Client: The site centres on an isoleucine lying on a helix among glutamates and aspartates. It belongs to the target, the SufBD protein from Eubacteriales, and the binder is an antibody Fv.

Target sequence: MEISSYIACLTGKDAKAACALTEQIAAESRDSGHWAPHLADFAALLQHKNSLVRNRGIYILAANAKWAGQEEFGILMDEFLRHITDEKPITARQCIQALPEIAAAQPGLVPRIRKMLEHADLTGYRDSMRPLLLKDIAAVLEQLP

Starting design: VH: QVQLQESGPGLVKPSETLSLTCTVSGFSLRRSFLHWVRQAPGKGLEWLGVILGNGLSDYNTPFTSRLTISVDTSKNQFSLKLSSVTAADTAVYYCARRAKGAIAHWGQGTLVTVSS VL: EIVLTQSPDFQSVTPKEKVTITCRASQSVRNFLHWYQQKPDQSPKLLIKHASTLESGIPSRFSGSGSGTDFTLTINSLEAEDAATYYCQQSDQAPITFGQGTKLEIK

Consultant: That residue is Ile75. Every structure here is a computed model, and every outcome is a prediction drawn from such models, not a measurement. Binder residues take H: or L: for the heavy or light chain, and target residues have no prefix. Numbering is sequential along each chain and follows no antibody scheme.

At the start, H:Phe33 and H:Val50 rest against Ile75, while H:Arg31 and H:Arg98 form salt bridges with Asp41 and Glu71 respectively. The light chain covers the stretch from Lys66 to Glu71. Each candidate is compared with the running best, initially the starting design.

Client: What does H:R31K do?

Consultant: It is predicted to impair binding severely. H:Arg31, in CDR-H1, lies against Asp41 and pairs with its charge. With lysine, the model cannot place the binder reliably, so there are no new contacts to read. Since the positive charge survives, the likely loss is arginine's longer reach and flat, hydrogen-bonding guanidinium group.

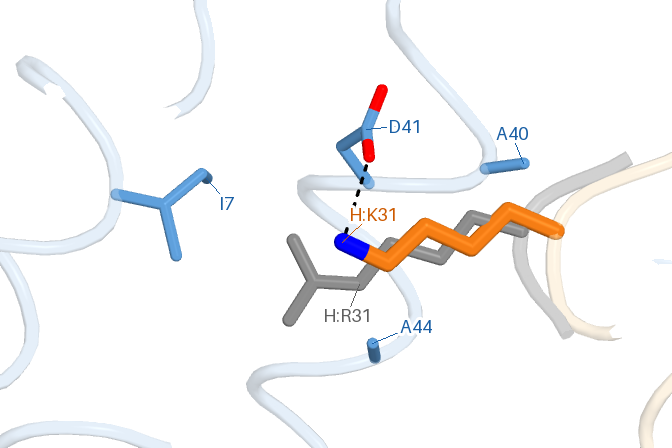
H:R31K beside Ile7, Ala40, Asp41 and Ala44, with the old side chain gray, the new one orange and target residues blue. Dashes in these pictures mark polar contacts in a single prediction; the text counts only contacts that most of the models share.

Client: How about H:K100S, in CDR-H3?

Consultant: Predicted binding is essentially unchanged. Serine sits against Pro37, in a target loop, just as lysine does, which suggests that this contact needs neither length nor positive charge. The edit is not kept.

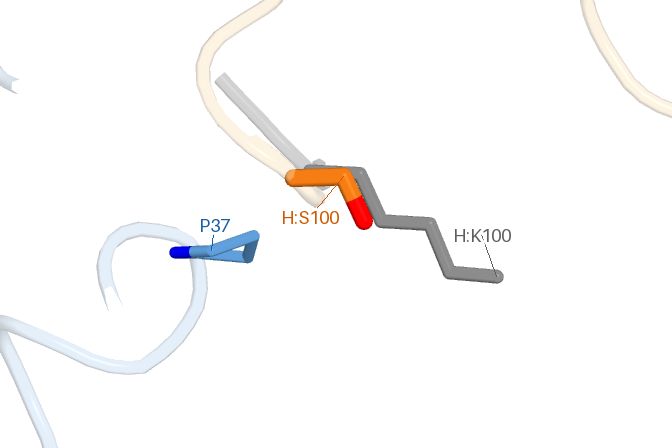
H:K100S next to the target's Pro37.

Client: And H:F33L?

Consultant: That candidate is far less likely to bind, by the model. The CDR-H1 ring of H:Phe33 lies among Ala40, Glu72, Ile75 and Leu76, spanning neighbouring helices. Leucine yields no dependable arrangement of the complex. It is hydrophobic too, so the size and flat face of the ring probably matter here.

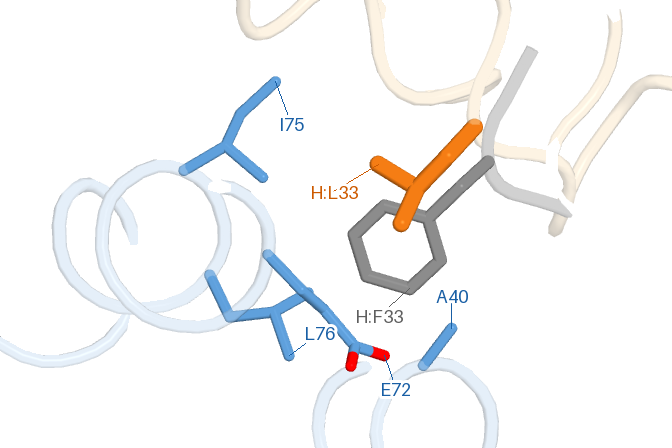
H:F33L among Ala40, Glu72, Ile75 and Leu76.

Client: What happens with L:S91D, in CDR-L3?

Consultant: Expected affinity stays about level, and the starting design remains the running best. Serine and aspartate both only graze Gly69, Gln70 and Glu71. Such loose contact may be why an added negative charge is tolerated near a glutamate.

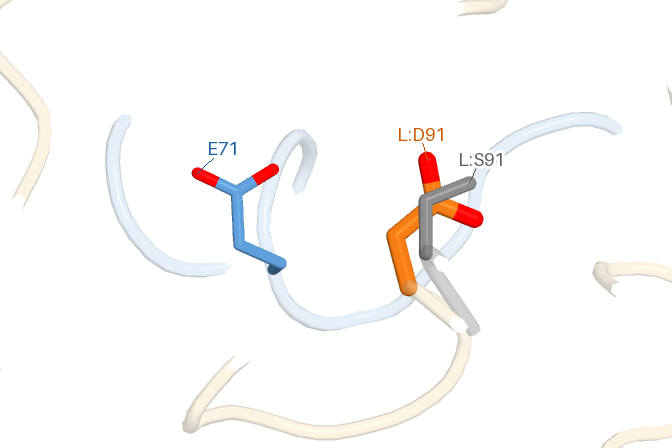
L:S91D near the target's Glu71.

Client: What about its neighbour, with L:D92A?

Consultant: This is expected to reduce affinity sharply. L:Asp92 makes a backbone-to-backbone hydrogen bond with Gln70, and with alanine the model finds no trustworthy placement. Alanine has the same backbone groups, so that bond alone does not explain the result. Perhaps the aspartate side chain helps hold the loop in shape.

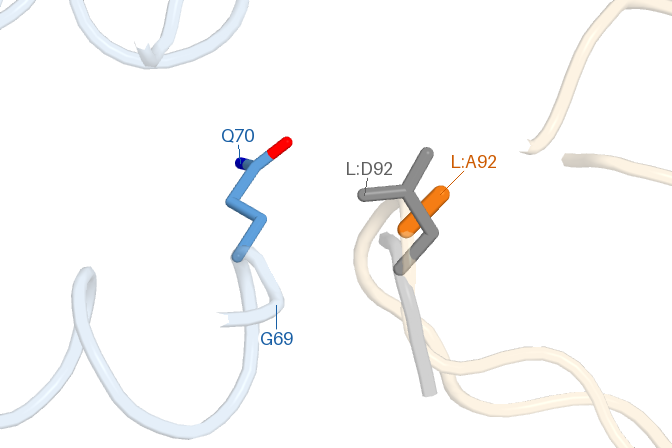
L:D92A alongside Gly69 and Gln70.

Client: How does L:Q93W fare?

Consultant: By the model, it is about as likely to bind as the running best. L:Gln93 brushes Gln70 and Glu71, whereas tryptophan brushes Gln70, Pro107 and Gly108, and L:Ala94 loses its packing against Glu71. The large ring seems to find room without finding a snug seat, and it is not carried forward.

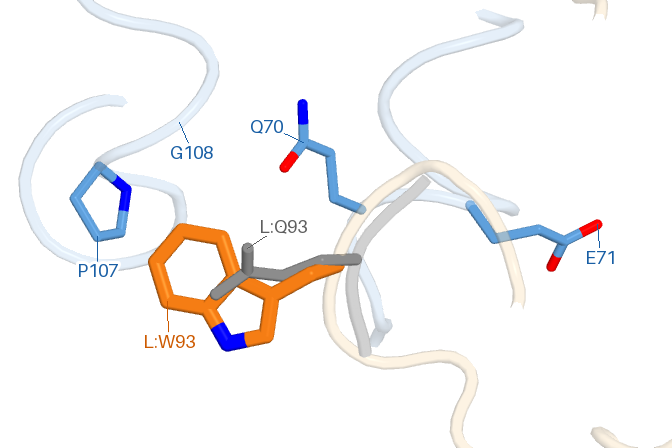
L:Q93W with Gln70, Glu71, Pro107 and Gly108.

Client: What comes of H:L56T, in CDR-H2?

Consultant: It is predicted to improve binding, and this candidate becomes the running best. Leucine only skims Ile75, Asp78 and Glu79, while threonine settles against Ile75 and Asp78. Its methyl and hydroxyl groups plausibly suit this border between hydrophobic and acidic surface. Elsewhere, H:Arg31 gains packing against Ala44, and L:Asp92 gains a backbone-to-backbone hydrogen bond with Glu71.

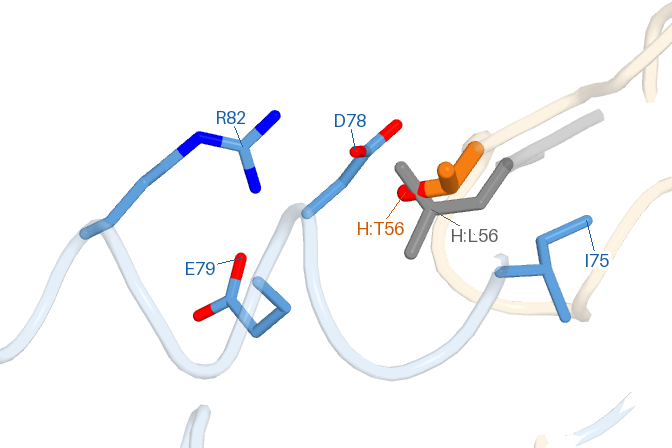
H:L56T beside Ile75, Asp78, Glu79 and Arg82.

Client: And H:S57T+H:D58N, further along that loop?

Consultant: The pair is expected to reduce affinity, so it is dropped. H:Ser57 has a glancing contact with Ile75, and threonine has no lasting contact with the target. H:Asp58 rests against Ile75, which asparagine hardly reaches. Looser coverage of Ile75 may be the cost, but neither edit can be blamed alone.

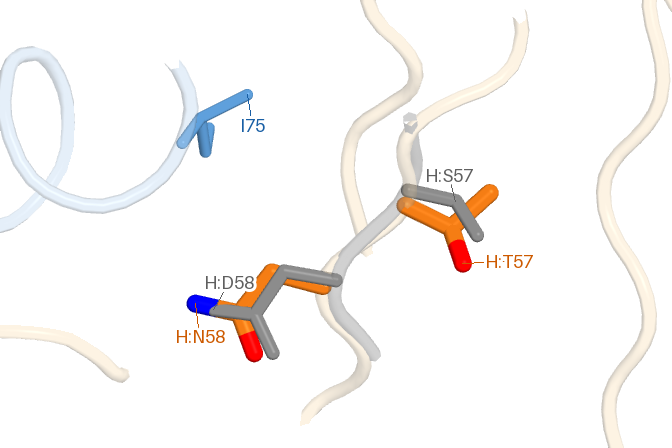
H:S57T+H:D58N near the target's Ile75.

Client: What does the model make of H:L29I+H:K100D?

Consultant: This candidate is more likely to bind, by the model, and both edits join the running best. Neither leucine nor isoleucine at H:29, in CDR-H1, touches the target steadily, and H:Asp100 lies against Pro37 as lysine does. L:Asp92 adds a hydrogen bond to the Gln70 backbone, while H:Arg31 loses its Ala44 contact. Altered loop shape or charge balance could be responsible, but the contacts do not say which edit helps.

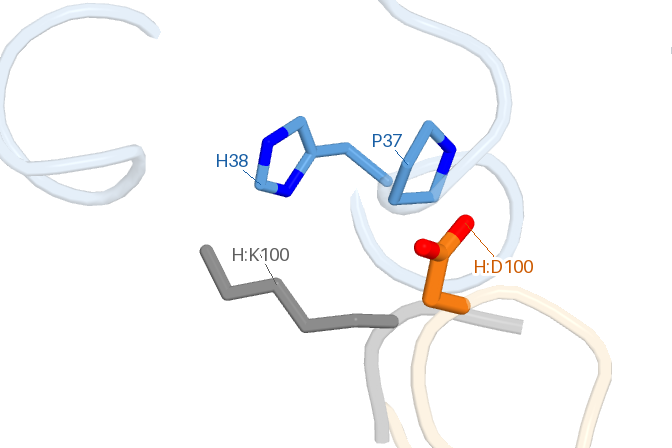
H:K100D beside Pro37 and His38.

Client: What about H:T56F?

Consultant: It is predicted to impair binding greatly, so threonine stays. Phenylalanine lies against Asp78, Glu79 and Arg82, giving up threonine's contact with Ile75. H:Asp58 also comes off Ile75, and L:Asp92 loses its recently gained hydrogen bonds to the Gln70 and Glu71 backbones. A bulky nonpolar ring is a poor match for that charged patch, and it may shift the whole binder.

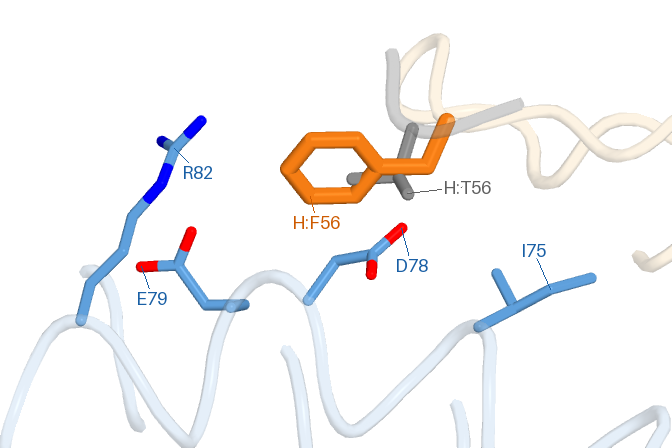
H:T56F with Ile75, Asp78, Glu79 and Arg82.

Client: How does H:D58W turn out?

Consultant: A large reduction in affinity is expected, and the edit is set aside. Where aspartate meets Ile75, tryptophan meets Glu71 and Gly74. The same L:Asp92 hydrogen bonds disappear as with H:T56F, suggesting that bulk in CDR-H2 can disturb the light chain's fit across the interface.

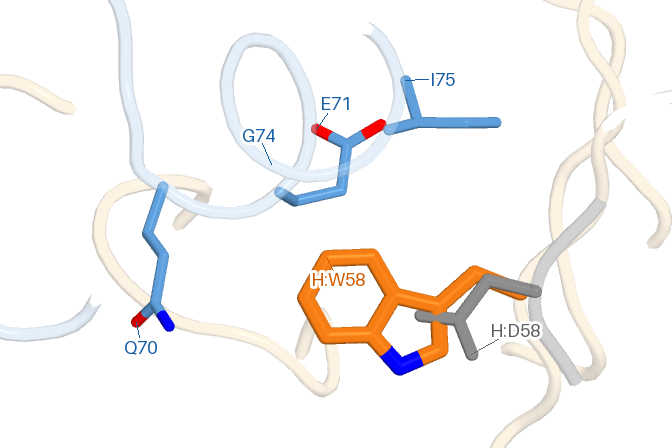
H:D58W with Gln70, Glu71, Gly74 and Ile75.

Client: And L:S91N?

Consultant: This edit is expected to enhance affinity, and it enters the running best. Serine grazes Gly69, Gln70 and Glu71, and asparagine just Gly69 and Glu71, so direct contact explains little. Elsewhere, H:Arg98 gains a salt bridge with Glu72 and H:Arg31 regains Ala44, although H:Asp58 no longer packs against Ile75, nor L:Phe32 against Trp67. The benefit is probably indirect. Similarly sized aspartate makes no predicted difference here, so the neutral amide may matter, though that comparison comes from the starting design.

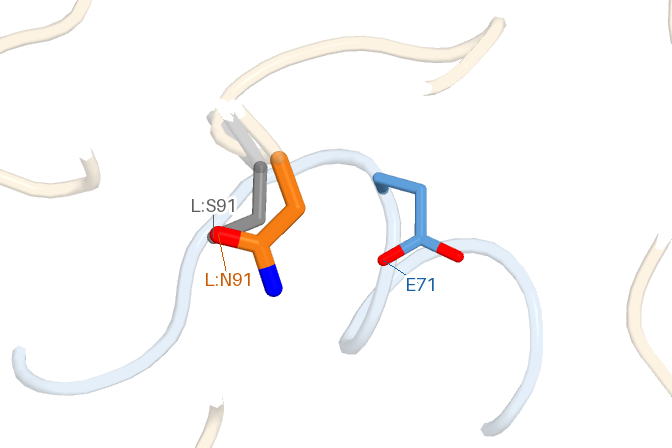
L:S91N near the target's Glu71.

Client: What is the outcome for H:R31K+L:A94V?

Consultant: By the model, it is much less likely to bind, and neither edit is kept. H:Lys31 retains the Asp41 salt bridge but lacks arginine's packing against Asp41 and Ala44. In CDR-L3, L:Val94 keeps alanine's contact with Glu71 and adds packing and a backbone hydrogen bond with Gln70.

The light chain gains further: L:Arg30 hydrogen-bonds to the Lys66 backbone, L:Asn91 hydrogen-bonds to Glu71, and L:Phe32 returns to Trp67. Meanwhile H:Phe33 loses Ala40, H:Asp100 loses Pro37, and H:Asn54 loses its hydrogen bond to Glu79. The binder appears to tip toward its light chain. Lysine is a reasonable suspect given its result alone, but valine may contribute.

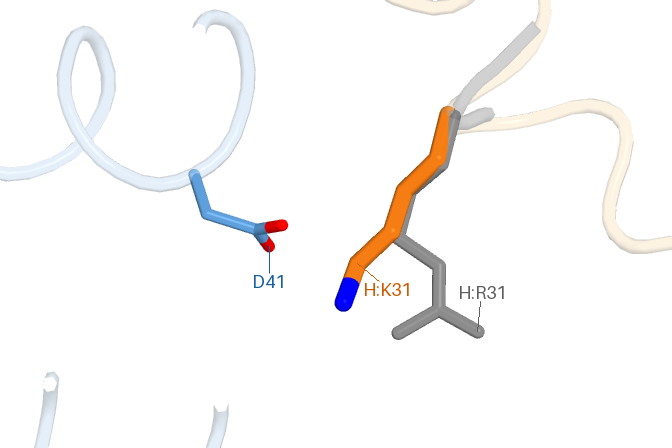
H:R31K beside Asp41, with the old binder laid onto the new pose.

Client: And L:Q93I+L:A94V?

Consultant: Together they are predicted to impair binding, so the running best stands. L:Ile93 brushes only Gln70, where glutamine also brushes Glu71. L:Val94 again keeps Glu71 and adds packing and a backbone hydrogen bond with Gln70. H:His35 now meets Glu71, L:Arg30 bonds to the Lys66 backbone, and L:Phe32 meets Trp67. However, H:Arg31 loses Ala44, H:Asn54 loses Glu79, and H:Asp100 loses Pro37. Both valine candidates show a similar trade, which hints that valine drives it, but no candidate isolates that edit.

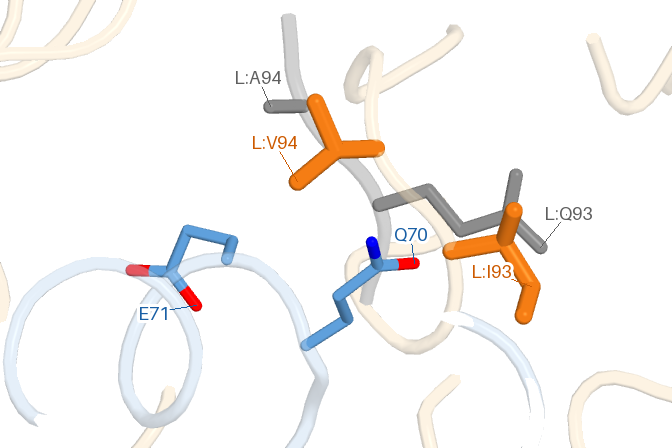
L:Q93I+L:A94V alongside Gln70 and Glu71.

Client: Which design is best overall?

Consultant: The one carrying H:L29I+H:L56T+H:K100D+L:S91N. By the model, it is far more likely to bind than the start, and its interface is predicted with confidence.

Final design: VH: QVQLQESGPGLVKPSETLSLTCTVSGFSIRRSFLHWVRQAPGKGLEWLGVILGNGTSDYNTPFTSRLTISVDTSKNQFSLKLSSVTAADTAVYYCARRADGAIAHWGQGTLVTVSS VL: EIVLTQSPDFQSVTPKEKVTITCRASQSVRNFLHWYQQKPDQSPKLLIKHASTLESGIPSRFSGSGSGTDFTLTINSLEAEDAATYYCQQNDQAPITFGQGTKLEIK

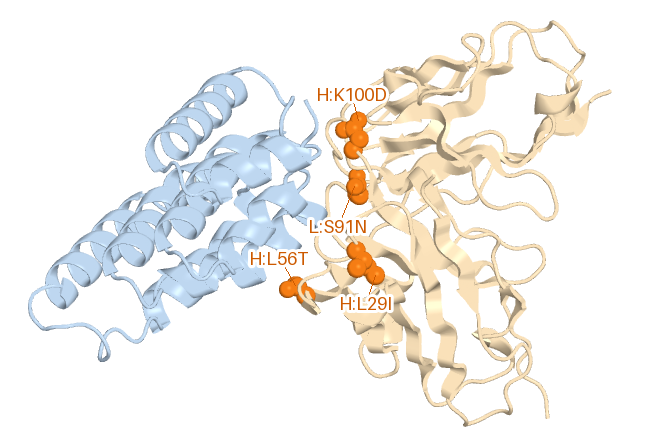
The whole final complex, with the target pale blue, the binder pale orange and side chains that differ from the start as orange spheres.

Client: So what does this target want from a binder?

Consultant: The predictions favor hydrophobic cover for Ile75, with arginines meeting the nearby acids. Aromatic H:Phe33 supplies that cover together with H:Val50 and H:Leu52. H:Arg31 both packs and pairs with Asp41, while H:Arg98 bridges to Glu71 and Glu72. Small polar side chains suit the rim, where H:Thr56 touches Ile75 and hydrogen-bonds to Asp78, and H:Asn54 hydrogen-bonds to Glu79.

On the light chain, they favor asparagine at L:91 and aspartate at L:92, which holds the backbone of Gln70 and Glu71. L:Arg30 and L:Phe32 engage the loop around Ala68, and L:Ala94 and L:Ile96 rest against Glu71. Positions H:100 and L:93 appear more permissive.

The predictions argue against lysine at H:31, leucine at H:33, alanine at L:92 and large aromatics at H:56 or H:58. They also disfavor extra light-chain contacts that come at the expense of the heavy chain's fit.